# Editing a nanobody against dihydroneopterin aldolase

The target was dihydroneopterin aldolase from Rhodospirillales.

Target sequence: MRIMDQKIILQRMVVDCQIGIHPHEKAGPQAITVDVTLGLSASLAAQNDDILTTVDYDQVWNGVHELVKARPYNLQETLCAAIAELCLALDNVDQVWVRTGKPDIYPDCESISYQLHALADAAAGS

Starting nanobody, numbered sequentially like the target: QVQLVETGGGLVQPGGSLRLSCTASGFTNNKYVKTWYRQAPGKQRELVAVILILLGFTNYTDSVRGRFTISRDNTKNMVYLQMNSLKPEDTAVYYCNVNFSDSWGQGTQVTVSS

The predicted pose of the binder on its target:
């Protein structure tokens, strides 16, 4: 068996975040969704069922909650970039996909979302 | 193993300044997100400041914005918190952290009192 692609997905975290530029958005937090997909290093293999040989996604979950509580954001782009840097700081994470969504903006849209895909600088050389 | 050592706390008058330092060891690279937290008696530990190395920007909780500055020295693997215009409500034990982990040092006490 040859594993070609490994990901850890934190799917649809719902968090309260003060985000946006409109006056009603600055008045308080709103519920947003956060999706994070961690692209693992190609050389990573879980061995002996050992947490030290994989990615500690608790740090991602903790970091997302702390970043959204830290301060208001104007743009989803800024929050997504902060979450991406958090993820790429982890050992064994080569790339990340981050999406945030505002589900309550328009009555006929499920959500307004921003998504980015980021690579670790060393990923281009591996 | 990550080991964190906070220094630079002390007793200071309102309006005074302190500079906290954090030495972090046991890292395999220098990309770690670095943070400062504080915990006042009877309160939960709260985030104070974060530095994002790749984006090159900082973020602060509202109560300290404009008064506190987080910075780093990668050559010495140090992170700092410069605290200016200190107020009694800044009295707390201050902790540094990396990557929002569960690893904590003993912290450094900051007391702002006349």
């Amino acid at each position: 068996m040859r594993i070609m692609d490994q990901k850890i997905i934190l799917q649809r975290m719902v968090v309260d975040c003060q985000i946006g530029i409109h006056p009603h958005e600055k008045a308080g937090p709103q519920a947003i969704t956060v999706d994070v997909t961690l692209g693992l290093s190609a050389s990573l293999a879980a061995q002996n069922d050992d947490i030290l040989t994989t990615v500690d996604y608790d740090q991602v979950w903790n970091g997302v909650h702390e970043l959204v509580k830290a301060r208001p954001y104007n743009l989803q782009e800024t929050l997504c970039a902060a979450i991406a840097e958090l993820c790429l700081a982890l050992d064994n994470v080569d790339q990340v996909w981050v999406r945030t969504g505002k589900p309550d903006i328009y009555p006929d849209c499920e959500s307004i979302s921003y998504q980015l895909h980021a690579l670790a600088d060393a990923a281009a050389g591996s | 193993q990550v080991q964190l050592v906070e220094t630079g706390g002390g007793l200071v008058q309102p309006g005074g300044s302190l500079r906290l330092s954090c030495t972090a060891s046991g890292f395999t690279n220098n990309k770690y997100v670095k943070t400062w937290y504080r915990q006042a008696p009877g309160k939960q530990r709260e985030l104070v400041a974060v530095i994002l190395i790749l984006l090159g920007f900082t973020n602060y909780t509202d109560s300290v914005r404009g008064r506190f500055t987080i910075s780093r020295d990668n050559t010495k693997n140090m992170v700092y918190l410069q605290m200016n215009s200190l107020k009694p409500e800044d009295t707390a034990v201050y902790y540094c952290n990396v990557n929002f982990s569960d690893s904590w040092g003993q912290g450094t006490q900051v007391t702002v009192s006349s």

All structures and binding outcomes here were computed, and none was measured.

## I53R+L55Y

In the binder's CDR2, I53 and L55 made backbone hydrogen bonds to target E85, and L55 packed against target A81 and E85. According to the prediction, I53R+L55Y made the binder worse at holding the target, so the starting sequence remained the parent. No reliable pose emerged; the larger side chains may have crowded the target helix.

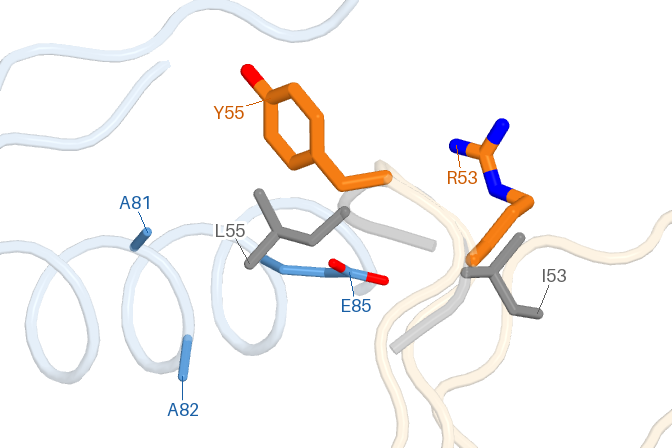
I53R+L55Y overlaid on the parent's pose, with old side chains gray, new ones orange, and target A81, A82 and E85 blue. Here and below, any dashes link polar atoms that lie close in one sampled model; the text counts only contacts that most of the models share.

## L54F+F100L

Binder L54 rested on target E85 and bonded to it through the backbone, while F100 in CDR3 contacted target N62, G63, E66, L67 and L86. L54F+F100L was a predicted regression from the parent. Its placement was uncertain, but leucine probably covered less of this broad patch than the ring had.

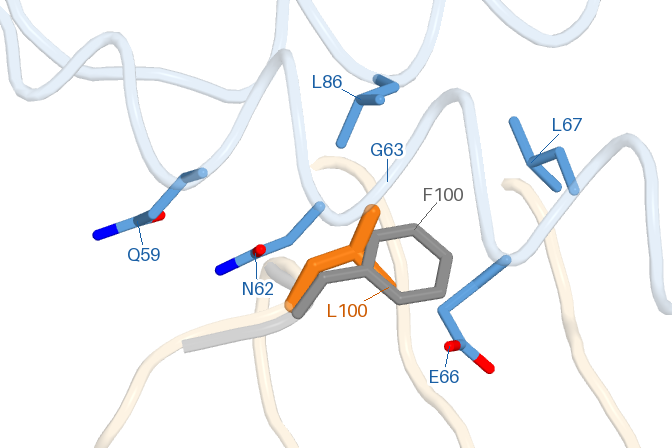
F100L overlaid on the parent's pose among target N62, G63, E66, L67 and L86.

## Y32N+I53P

Y32 in CDR1 only grazed target A89 and D91, and binder I53 bonded to target E85 through its backbone. With Y32N+I53P, the modelled interaction was essentially unaffected, and the parent was kept. N32 brushed target A89, and P53 packed against E85. Proline has no backbone NH to donate, so its packing may have offset the lost hydrogen bond.

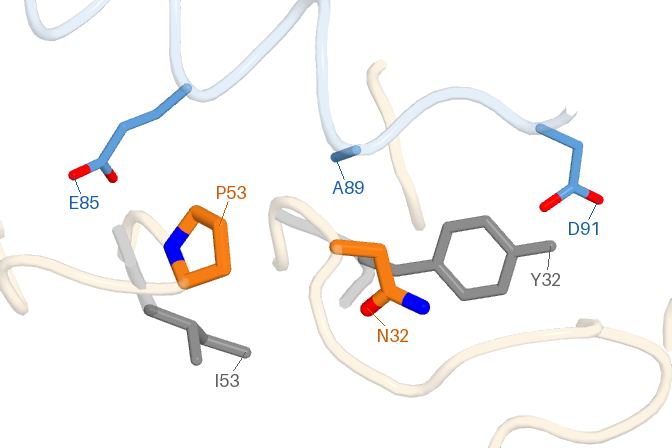
Y32N+I53P beside target E85, A89 and D91.

## L52K+L55E

In CDR2, L52 lay against target A82 and E85, and L55 against A81 and E85. L52K+L55E was a predicted loss for binding. The complex could not be modelled with confidence, but burying charges against alanines would be costly, and the new glutamate may have been repelled by target E85.

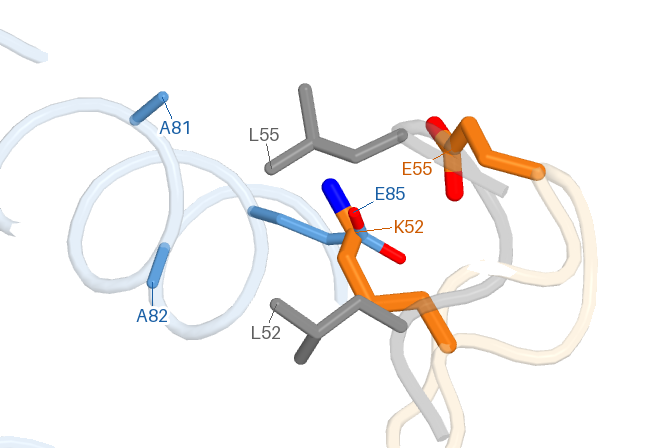
L52K+L55E placed on the parent's pose near target A81, A82 and E85.

## L52Q+I53V+S101D

Binder L52 contacted target A82 and E85, I53 hydrogen-bonded to that glutamate, and S101 in CDR3 just reached target Q59. When the binder was modified by L52Q+I53V+S101D, its computed affinity fell. No dependable contacts could be assigned. Polar glutamine may have suited position 52 poorly, though any of the edits could have been responsible.

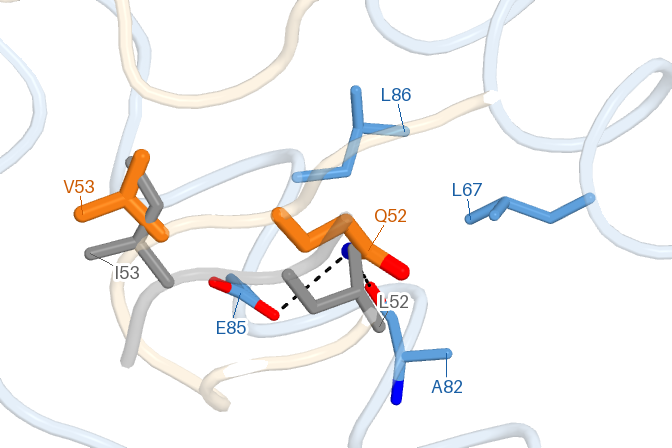
L52Q and I53V near target L67, A82, E85 and L86.

## L54E+N99F

Binder L54 sat on target E85, while N99 in CDR3 lightly touched target Q59, A89 and L90. In the L54E+N99F design, predicted recognition of the target was poorer. The pose was unresolved, leaving two plausible causes: an acid placed beside target E85, and a bulky ring replacing a small polar amide.

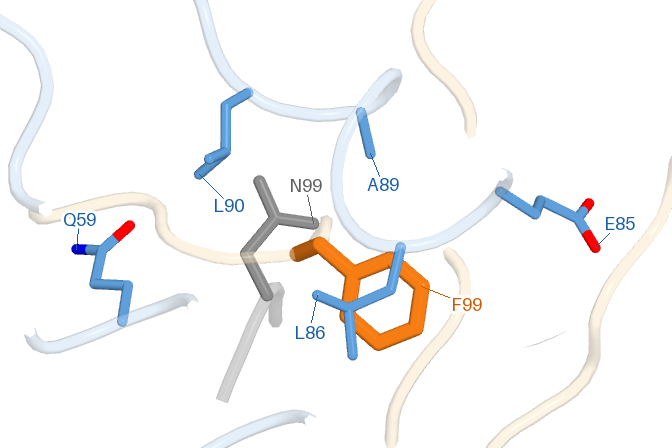
N99F with target Q59, L86, A89 and L90.

## N29V+K34M+L52F

N29 in CDR1 hydrogen-bonded to target D91, binder K34 had no stable contact, and L52 lay on target A82 and E85. The prediction was that N29V+K34M+L52F left the binder worse at holding the target. Without a trustworthy pose, contacts could not explain the decline or tie it to one edit.

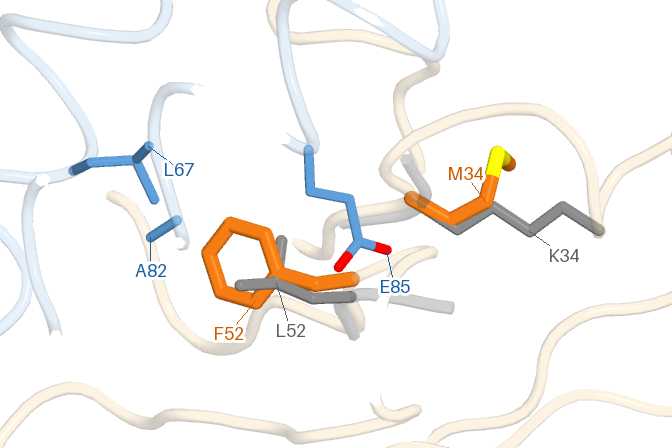
K34M and L52F overlaid on the parent's pose, with target L67, A82 and E85.

## L52I+S101T

Binder L52 packed against target A82 and E85, and S101 skimmed target Q59. L52I+S101T was computed to be a step back from the parent. The binding geometry remained uncertain. Both new residues branch close to the backbone, so shape may have mattered even where polarity changed little.

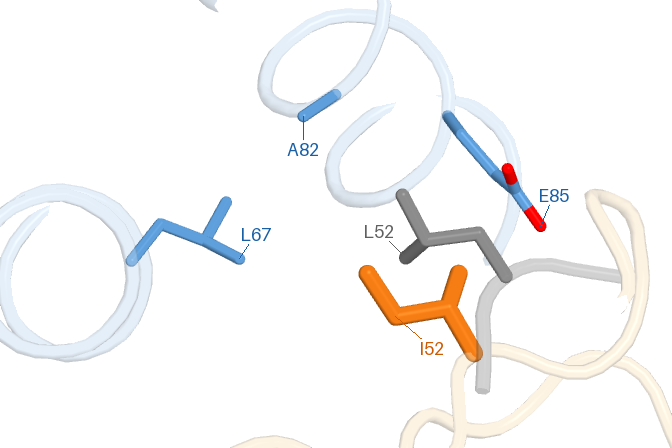
L52I beside target L67, A82 and E85.

## L54V+D102N

Binder L54 held target E85 by packing and a backbone hydrogen bond, whereas D102 in CDR3 scarcely met target N62. With L54V+D102N, the modelled interaction was favoured, and this design became the parent.

V54 kept both contacts and N102 formed a hydrogen bond to target N62, although binder L55 stopped packing against E85. The neutral amide may have suited a surface bearing target D58 and E66 better than an acid did, but its effect was not separated from that of valine.

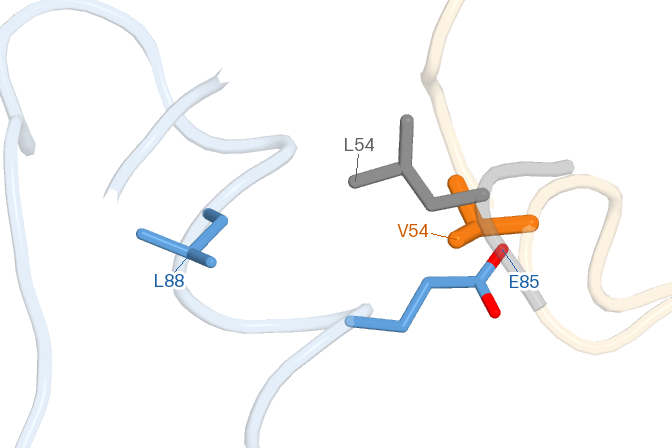
L54V with target E85 and L88.

## N29V+I53P

In the new parent, binder N29 only brushed target A89 and D91, and I53 retained its backbone bond to target E85. N29V+I53P was a predicted gain for binding and was carried forward.

V29 made no lasting contact, while P53 rested on target E85. Elsewhere, binder L47, F57 and N59 gained packing against target K69, Y73 and A70, respectively. Binder Y32 lost a hydrogen bond to target D91, and L55 and N99 lost packing against target A81 and L90. Proline may have stiffened CDR2 and shifted the binder's seating. Since it had brought no gain alongside Y32N, any benefit apparently depended on context.

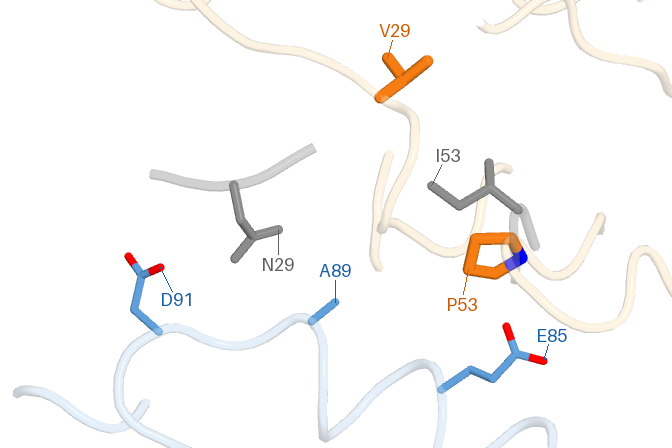
N29V+I53P near target E85, A89 and D91.

## N99T+F100Y

Binder N99 now hydrogen-bonded to target Q59 and the backbone of L86. F100 made a backbone bond to target N62 and lay across G63, E66, L67 and L86. With N99T+F100Y, predicted affinity fell sharply. No convincing pose was found. Threonine may have been too short to replace the amide's bond, and tyrosine's hydroxyl may have lacked room.

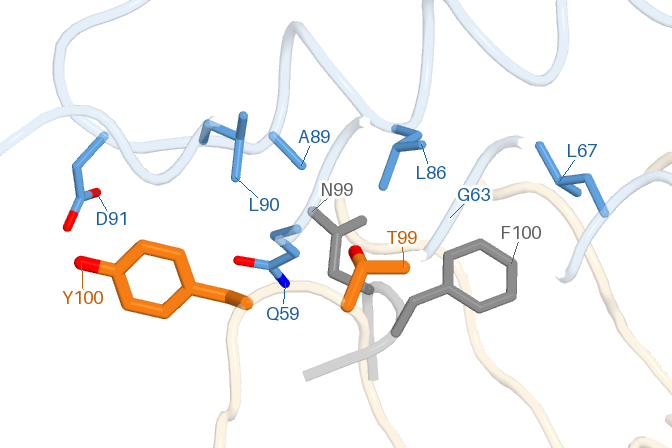
N99T+F100Y placed on the parent's pose among target Q59, G63, L67 and L86.

## N30P+V33P

In CDR1, N30 had no persistent contact, but V33 packed against target E85 and L86. In the N30P+V33P design, modelled recognition was far poorer.

P30 grazed target G125 and S126, and P33 kept only the L86 contact. Binder L55 gained packing against target A81 and E85, but P53 lost its packing and N99 its bond to the backbone of target L86. The prolines may have distorted CDR1 and disturbed the neighbouring loops.

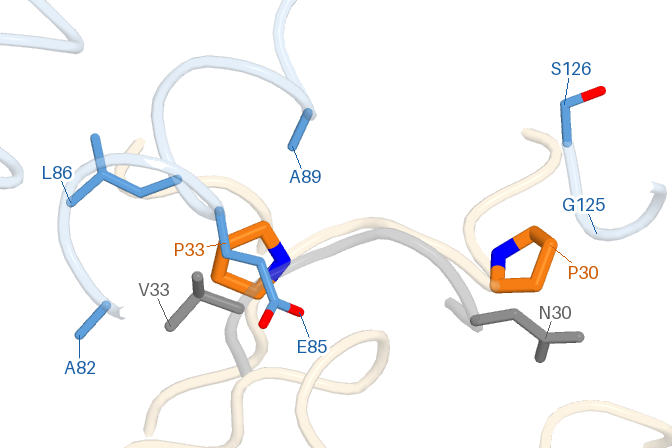
N30P+V33P with target E85, L86, G125 and S126.

## F57Y+N99L

F57 in CDR2 lay against target Y73 and T78, while binder N99 bonded to target Q59 and L86. According to the prediction, F57Y+N99L made the binder much worse at holding the target. The new contacts were indeterminate. Leucine's side chain cannot hydrogen-bond, a likely cost, though the added hydroxyl at position 57 may also have contributed.

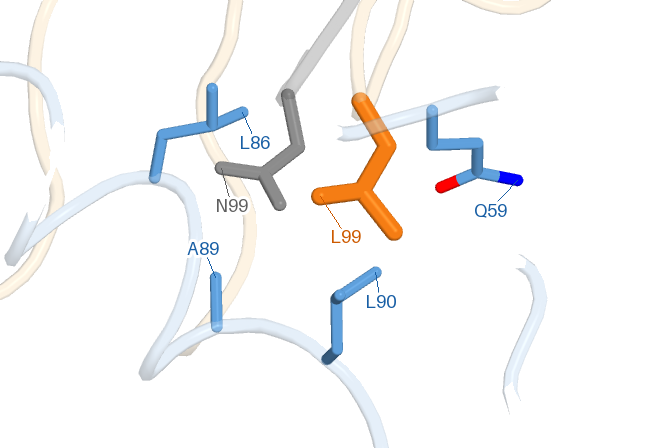
N99L near target Q59, L86, A89 and L90.

## Y32F+L52F+T58S

Binder Y32 packed against target A89 and L52 against target A82 and E85; T58 in CDR2 had no regular partner. Y32F+L52F+T58S was a predicted improvement and became the parent.

F32 stayed on target A89, and S58 remained uninvolved. F52 kept leucine's contacts and also reached target L67, while binder L55 gained packing against target A81 and A82. Against this, binder P53 lost its packing, N59 and N99 lost hydrogen bonds, and R65 approached the like-charged target R71.

The ring at position 52 plausibly filled hydrophobic space that leucine had left open. However, L52F had also appeared in a poorer design, with N29V and K34M on the starting sequence, so it could not take sole credit.

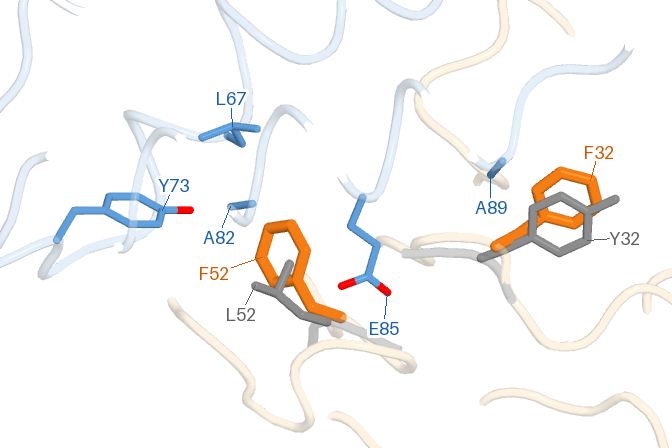
Y32F and L52F with target L67, A82, E85 and A89.

## F32M+F100L

Binder F32 rested on target A89, and F100 spanned target N62, G63, E66, L67 and L86. With F32M+F100L, the computed interaction was strongly disfavoured.

M32 made no stable contact. L100 retained target G63, L67 and L86 but lost N62 and E66, and neighbouring binder N99 lost its hold on target L86. Removing the rings probably reduced packing and loosened CDR3, consistent with the earlier design containing F100L.

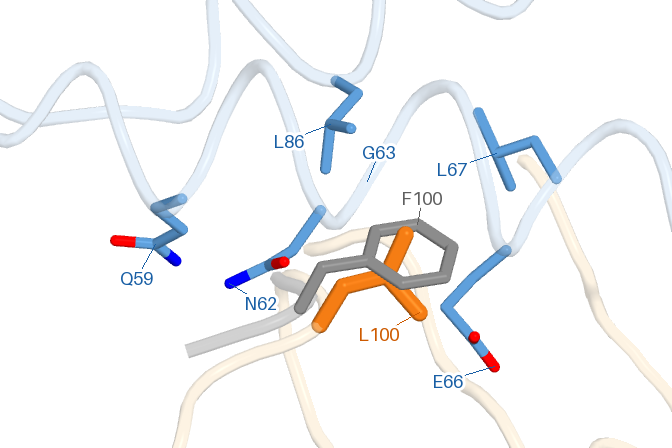
F100L among target N62, G63, E66, L67 and L86.

## L55R+F100Y+S101G

Binder L55 covered target A81, A82 and E85, F100 bridged the helices carrying target L67 and L86, and S101 now packed against target Q59. L55R+F100Y+S101G was a large predicted loss for binding. The binder could not be placed reliably. A charge on the alanine patch, a crowded hydroxyl and a more flexible CDR3 were all possible causes.

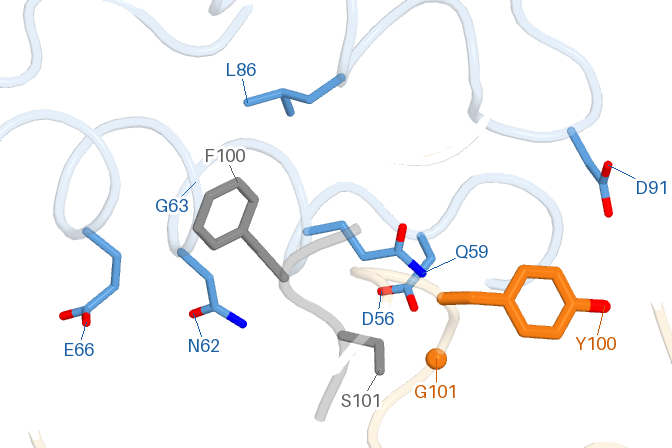
F100Y and S101G overlaid on the parent's pose near target Q59, N62, E66 and L86.

## P53A+F57Y+N99G

Binder P53 by now only skimmed target E85, F57 contacted target Y73 and T78, and N99 hydrogen-bonded to target Q59 and the L86 backbone. On modification by P53A+F57Y+N99G, the binder's expected affinity dropped steeply. No clear pose resulted. Glycine removed the bonding amide, and together with the loss of proline it may have left both loops too mobile.

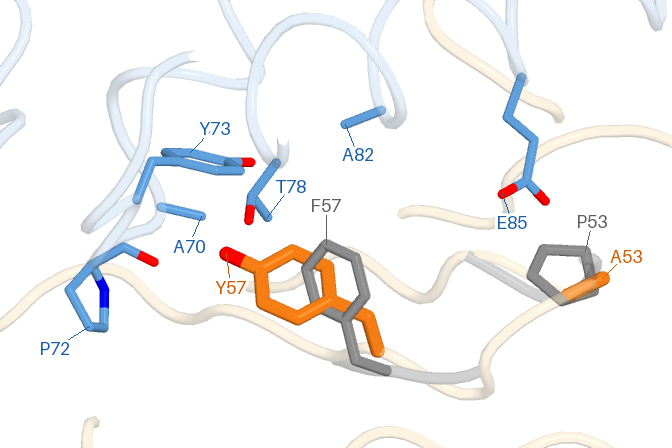
P53A and F57Y placed on the parent's pose near target Y73, T78 and E85.

## T28S+N30S

Neither T28 nor N30 in the parent's CDR1 touched the target consistently. In the T28S+N30S design, predicted recognition was about the same, and the parent was retained. Neither serine made a lasting contact, which probably explained the tolerance.

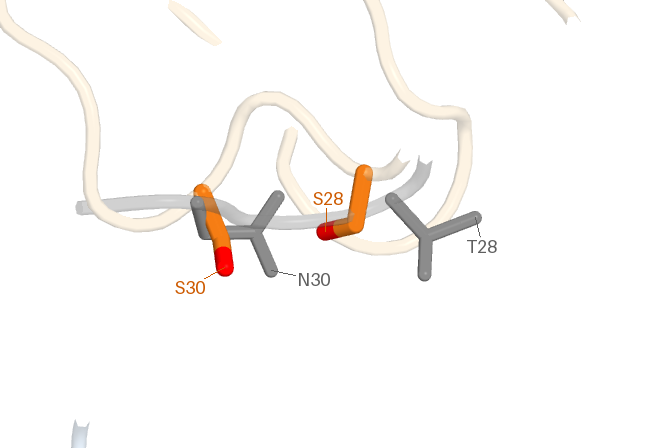
T28S+N30S, with no target residue close enough to be drawn.

## N29V+Y32F+L52F+I53P+L54V+T58S+D102N

The best design combined L54V+D102N, N29V+I53P and Y32F+L52F+T58S. It was predicted to bind far better than the starting nanobody, with a confidently modelled interface.

Final sequence: QVQLVETGGGLVQPGGSLRLSCTASGFTVNKFVKTWYRQAPGKQRELVAVIFPVLGFSNYTDSVRGRFTISRDNTKNMVYLQMNSLKPEDTAVYYCNVNFSNSWGQGTQVTVSS

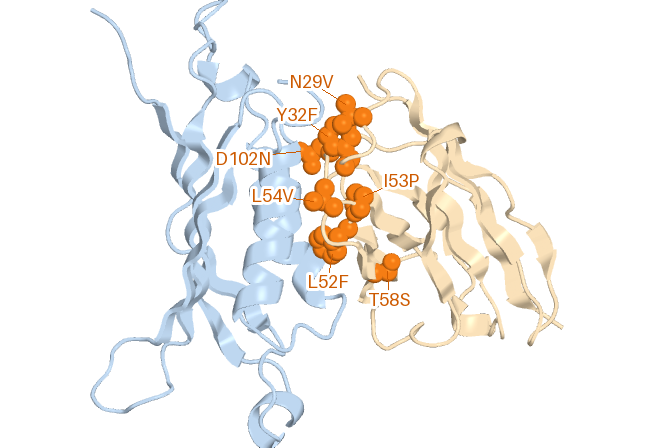
The final complex, with the target pale blue, the binder pale orange, and side chains that differ from the start as orange spheres.

## What the predictions favoured

The predictions favoured hydrophobic side chains across the target helices bearing L67 and L86. Phenylalanines at binder positions 52 and 100 both reached target L67, while L55 covered target A81 and A82. Compact V54 joined L55 in making backbone hydrogen bonds to target E85, next to a proline at position 53. Around them, binder F57 lay on target Y73 and T78, V33 on target E85 and L86, and F32 on target A89.

Small, neutral polar residues suited the rest of the CDR3 contact. N99 bonded to target Q59 and the L86 backbone, S101 rested on target Q59, and N102 bonded to target D58 and N62. The unedited framework added a hydrogen bond from Y37 to target E66 and a salt bridge from D62 to target R71.

The predictions disfavoured designs with charges at binder positions 52 to 55, replacements of N99 or F100, or paired prolines at 30 and 33. Every design carried several edits, so these preferences rested on combinations and were less certain for any single residue.